Client: How does a small helical binder grip a surface where greasy side chains lie among charged ones? This site on SsrA-binding protein, from Candidatus Paceibacterota, has strands bearing phenylalanine and isoleucine beside loops rich in aspartate and arginine.

The target sequence: MLLIQNRRARFEYELGDSYVAGVVLEGHEVKSLRLKHGSLVGSFVRVTDGEAFLINAQISPYSFANNPDHDPRRTRKLLLSKQEIRDIAQSVLIKNQTLVPLAFLLEHNKIKLKFALAVGRKKGDKRKYLRERAEKRDREAEIS

The starting 82-residue minibinder: EPKIPQEAIERFQKAIRKIAKVLLEAVKAGEISKEQALKTVRYDIRKFLRRQGVKKPTPQQVQNIIKSDKRLYELMQELEAQ

Consultant: It has to cover nonpolar patches without leaving nearby charges stranded. Every structure and outcome here is a computed prediction, not a laboratory measurement.

Client: The first step is K47Y. In the binder's second helix, K47 forms a salt bridge with target E26 but sits near positively charged target R74.

Consultant: Predicted affinity falls. Tyrosine still rests against E26, but the bridge is gone, as is binder R46's packing on target D69. The attraction probably outweighs the nearby repulsion, so lysine stays.

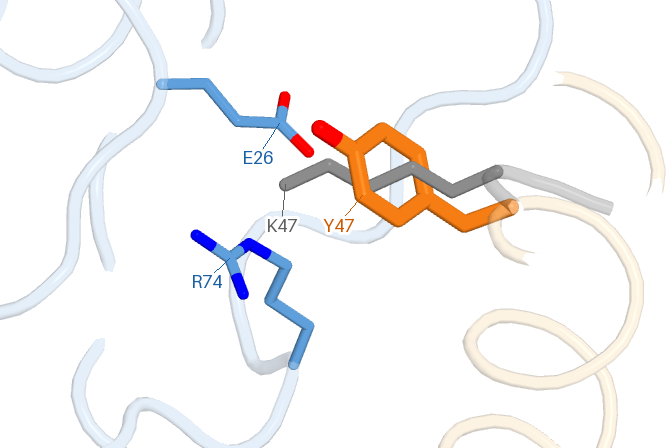
K47Y near target E26 and R74, with the old side chain gray, the new one orange and target residues blue. Throughout, dashed lines are the polar contacts of just the one model drawn; a bond that most other predictions lack is treated as absent in the text.

Client: What about E31Q, in the binder's connecting loop? The glutamate lies against target F44 and pairs with target R46.

Consultant: That brings a large predicted gain and becomes the current lead. Glutamine keeps the F44 contact and hydrogen-bonds to R46, while binder V22 reaches target F53 and binder K21 replaces K18 against target D49. A neutral amide may be cheaper to bury beside an aromatic ring than a carboxylate.

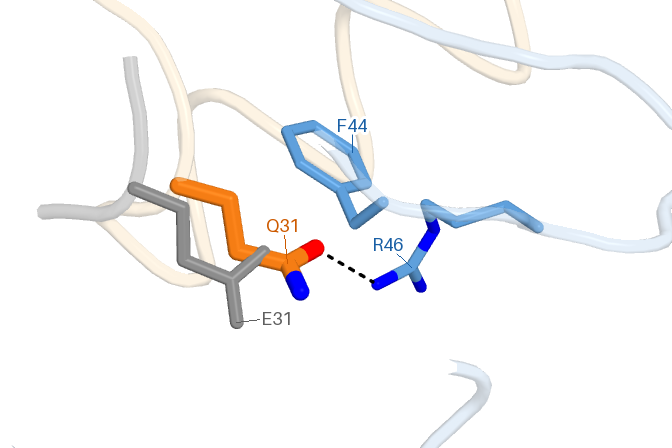
E31Q beside target F44 and R46.

Client: Next is K18R+L23M+Y43R. In the first helix, K18 pairs with target E51, and L23 grazes target I55 and T75. In the second, Y43 hydrogen-bonds to target E26 and covers D69, H70, D71 and R74.

Consultant: Predicted affinity falls sharply, and the set is dropped. R18 keeps the E51 bridge, M23 meets I55, and R43 pairs with D71 alone. Binder R51 gains a bridge to target E26, but binder I32 and Q36 lose contacts. No single mutation can be blamed.

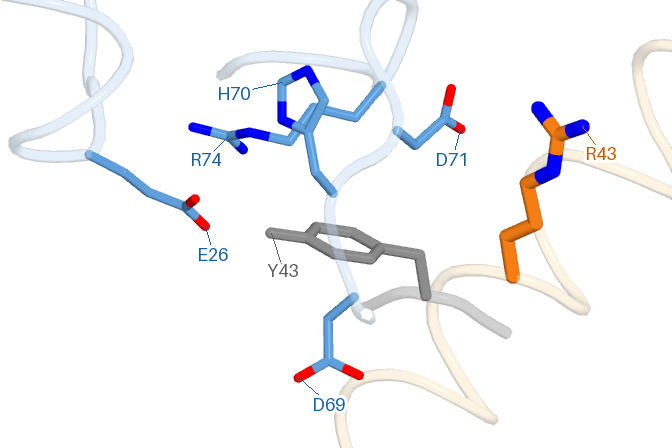
Y43R among target E26, D69, H70, D71 and R74.

Client: And K21L? This first-helix lysine now forms a salt bridge with target D49.

Consultant: It is predicted to impair binding, so K21 remains. Leucine finds no lasting partner, and binder V22 slips off target F53. Binder K18 picks up D49, apparently without making up for the loss.

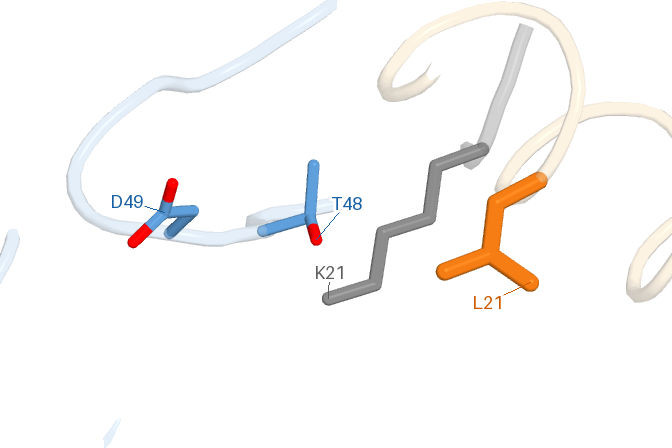
K21L near target T48 and D49.

Client: In the second helix, Q36 hydrogen-bonds to target D71 and leans on R73. What does Q36R do?

Consultant: Predicted affinity rises, making this the current lead. Arginine forms a salt bridge with D71 and still touches R73. Binder K39 leaves D71, while binder R50 settles against target D69. Charge pairing with this acidic loop is a plausible reason.

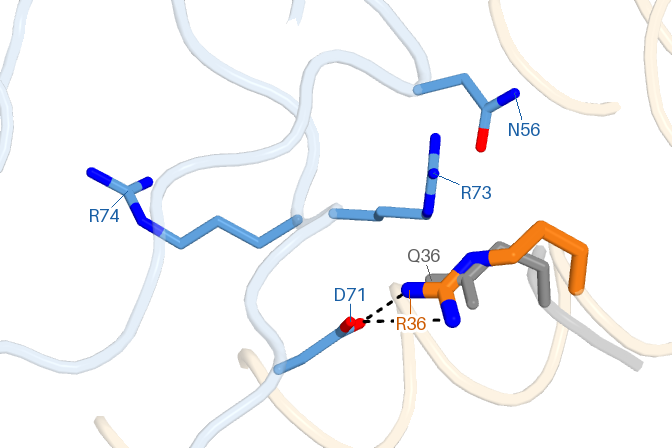
Q36R with target N56, D71, R73 and R74.

Client: How does V22Q fare? The first-helix valine nestles among target R46, T48, F53 and I55.

Consultant: The predicted effect is strongly negative, so valine is kept. Glutamine hydrogen-bonds to target T48 and the V47 backbone but abandons F53 and I55, and binder K21 loses target D49. The new bonds seem a poor trade for nonpolar packing.

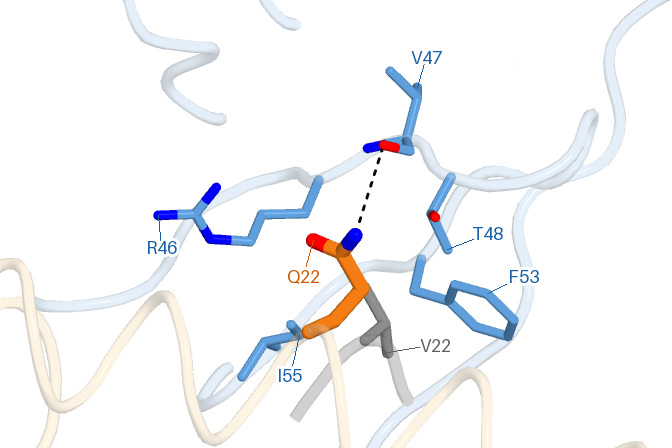
V22Q against target R46, V47, T48, F53 and I55.

Client: Consider I19N+V22I+A29V, all in the first helix. I19 touches target F53 and T75, V22 sits as before, and A29 just brushes target R46.

Consultant: A large predicted loss rules the set out. N19 keeps only T75, I22 retains valine's partners, and V29 still hardly reaches R46. Binder K21, L23 and E25 also lose contacts. Making position 19 polar or crowding position 22 could be responsible, but neither is isolated.

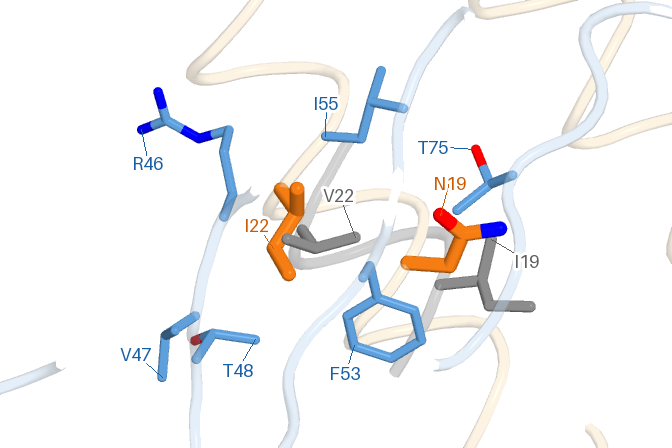
V22I+I19N near target R46, T48, F53, I55 and T75.

Client: Then comes E1Q+R36Q+Y43N. Binder E1 has no stable target contact, R36 pairs with target D71 and touches R73, and Y43 spreads across target E26, D69, H70, D71 and R74.

Consultant: Together they are predicted to improve binding, and all carry into the current lead. Q1 remains unengaged, Q36 only skims target N56 and R73, and N43 hydrogen-bonds to D71. Binder R51 gains a bridge to target E26, while binder I19 leaves target F53. This step alone cannot apportion the credit.

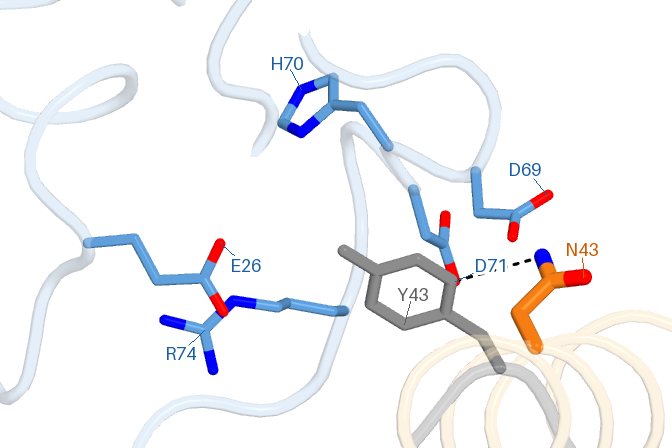
Y43N beside target E26, D69, H70, D71 and R74.

Client: What happens with the reversal N43Y? The asparagine touches only target D71.

Consultant: Predicted affinity falls steeply, so N43 stays. Tyrosine recovers its broad footprint and its hydrogen bond to target E26, but binder R51 loses its bridge there. This isolates position 43: here asparagine is favored despite touching less. The ring may shield charged groups from water or obstruct R51.

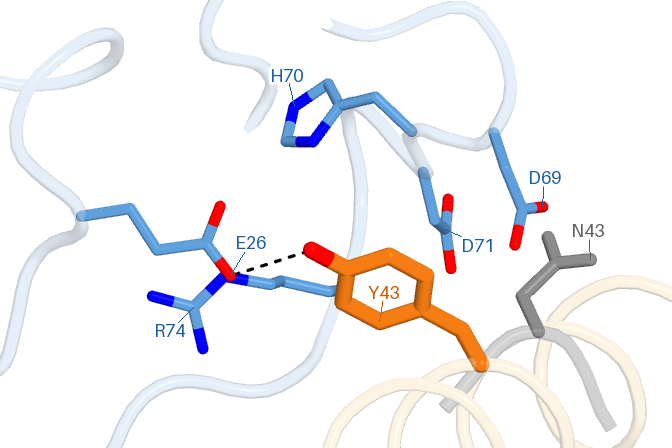
N43Y amid target E26, D69, H70, D71 and R74.

Client: And K21A, at the binder lysine paired with target D49?

Consultant: The predicted loss is large, and lysine is retained. Alanine makes no persistent contact, and hydrogen bonds from binder E25 to target T48 and binder N43 to target D71 disappear. Taken with leucine, this suggests the position needs both reach and positive charge.

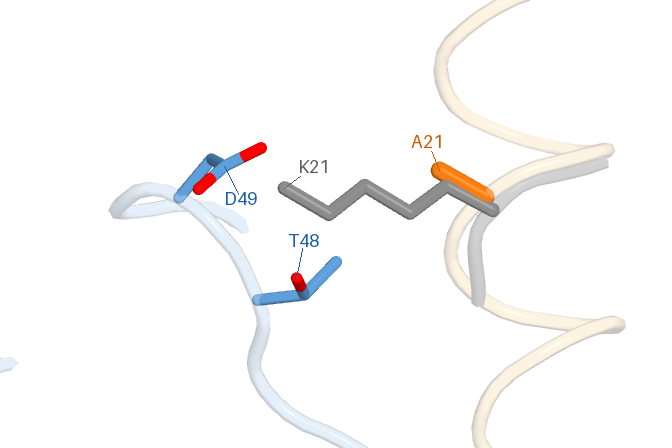
K21A close to target T48 and D49.

Client: What of R46L, at the binder's own R46? That second-helix residue has no regular target contact in the current lead.

Consultant: Predicted affinity is essentially unchanged, and the current lead stands. Leucine makes no contact either, so the position probably contributes little in this pose.

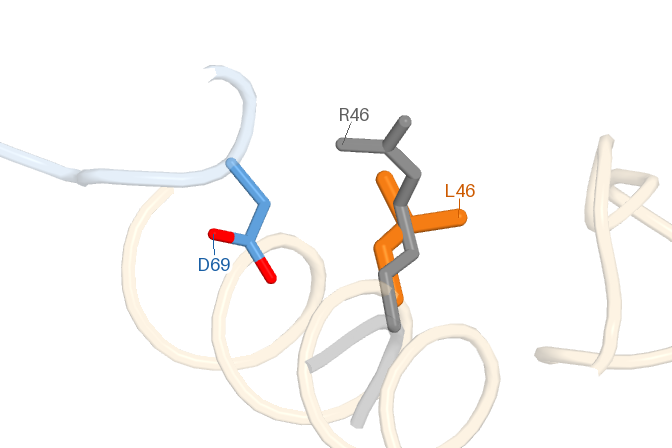
Binder R46L near target D69.

Client: In the first helix, A26 rests on target F44. How about A26L?

Consultant: It is predicted to impair binding severely and is set aside. No reliable pose emerges, so its contacts are unknown. Leucine is probably too large for the space where the helix approaches the strands.

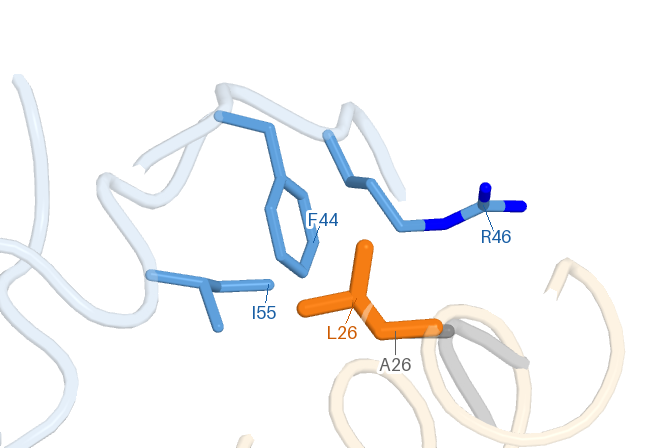
A26L laid onto the earlier design's pose, with target F44, R46 and I55.

Client: Next, V22M, at the valine lying among target R46, T48, F53 and I55?

Consultant: Predicted affinity falls markedly, and valine stays. Methionine keeps R46, F53 and I55 but misses T48. Binder K21 loses its bridge to target D49, and binder K18 shifts toward D49. As with glutamine, a longer side chain seems to disturb the helix's seating.

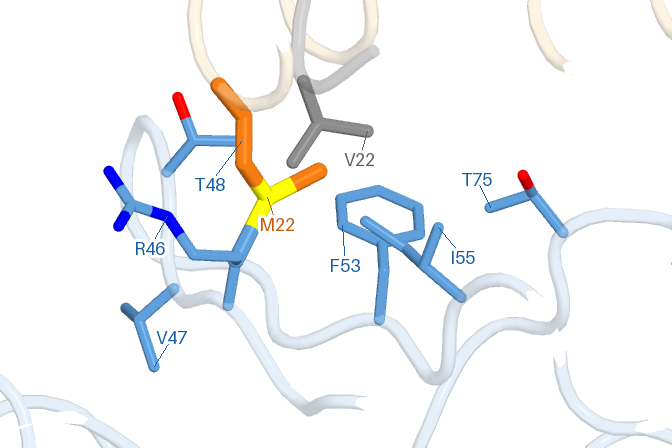
V22M among target R46, T48, F53, I55 and T75.

Client: And V22Y, putting a ring in that same spot?

Consultant: The predicted effect is heavily negative, with no trustworthy pose, so valine remains. Crowding is a likely explanation, and it fits every replacement here, since all are larger than valine.

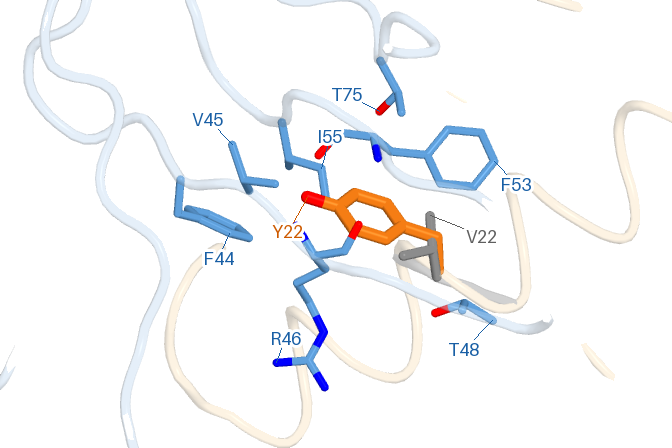
V22Y laid onto the earlier design's pose, near target F44, R46, T48, F53 and I55.

Client: Binder Q36 now only skims target N56 and R73. What does Q36N do?

Consultant: The predicted effect is neutral, and Q36 is kept. The shorter amide loses even that light touch. With N43 engaging target D71, an amide here apparently adds little.

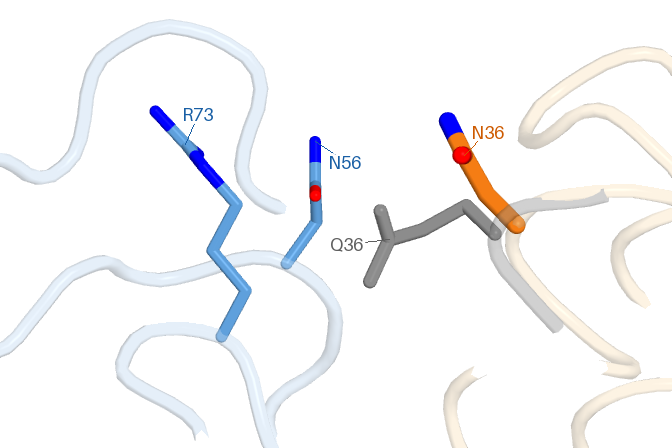
Q36N near target N56 and R73.

Client: What about R50N? This second-helix arginine lies against target D69 and forms a salt bridge with it.

Consultant: Predicted affinity holds about level, leaving the current lead in place. Asparagine still touches D69 and hydrogen-bonds to it, so a neutral donor seems sufficient.

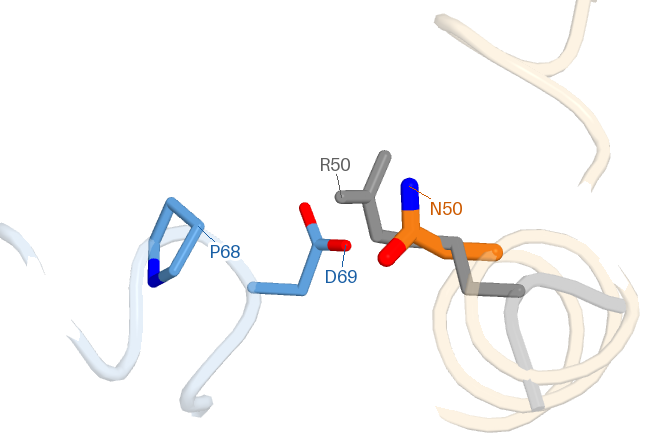
R50N beside target P68 and D69.

Client: And K18H, at the first-helix lysine paired with target E51?

Consultant: That gives a predicted loss, so lysine stays. Histidine only grazes target T48, E51 and F53. Shorter and mostly uncharged, it is probably unable to replace the salt bridge.

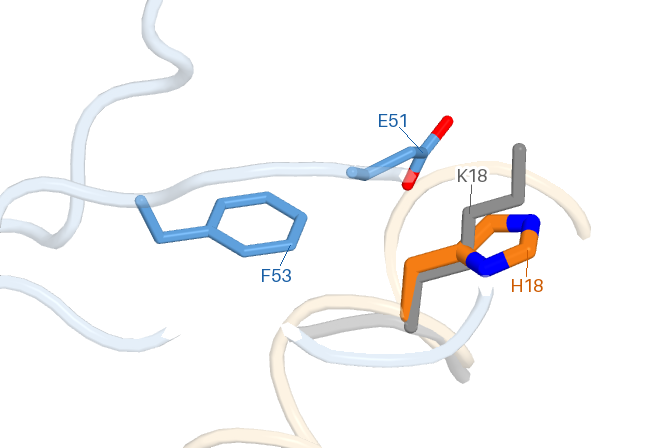
K18H next to target E51 and F53.

Client: Which design comes out best overall?

Consultant: The one carrying E1Q+E31Q+Y43N, with position 36 back at glutamine. It shows a large predicted gain over the start, and its interface is modelled with confidence.

Its sequence: QPKIPQEAIERFQKAIRKIAKVLLEAVKAGQISKEQALKTVRNDIRKFLRRQGVKKPTPQQVQNIIKSDKRLYELMQELEAQ

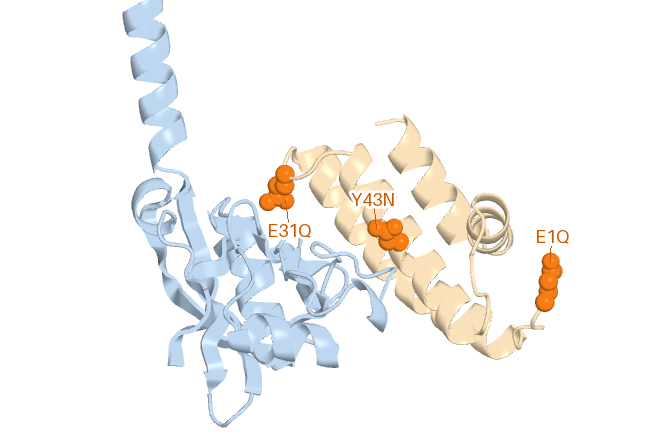
The final complex, with the target pale blue, the binder pale orange and side chains that differ from the start as orange spheres.

Client: So what does this target want from a binder?

Consultant: The predictions favor compact nonpolar residues against the strands: binder V22 among target R46, T48, F53 and I55, and binder A26 on target F44. They favor lysines at binder positions 18, 21 and 47, facing target E51, D49 and E26. Neutral amides suit two crowded spots, with binder Q31 beside target F44 and R46, and binder N43 at target D71.

Binder positions 46 and 50 look more tolerant. Arginine at 36 brings a predicted gain alongside Y43, but is untested with N43. The predictions argue against adding bulk at 22 or 26, removing charge from those lysines, and restoring glutamate at 31 or tyrosine at 43, however good their contacts look.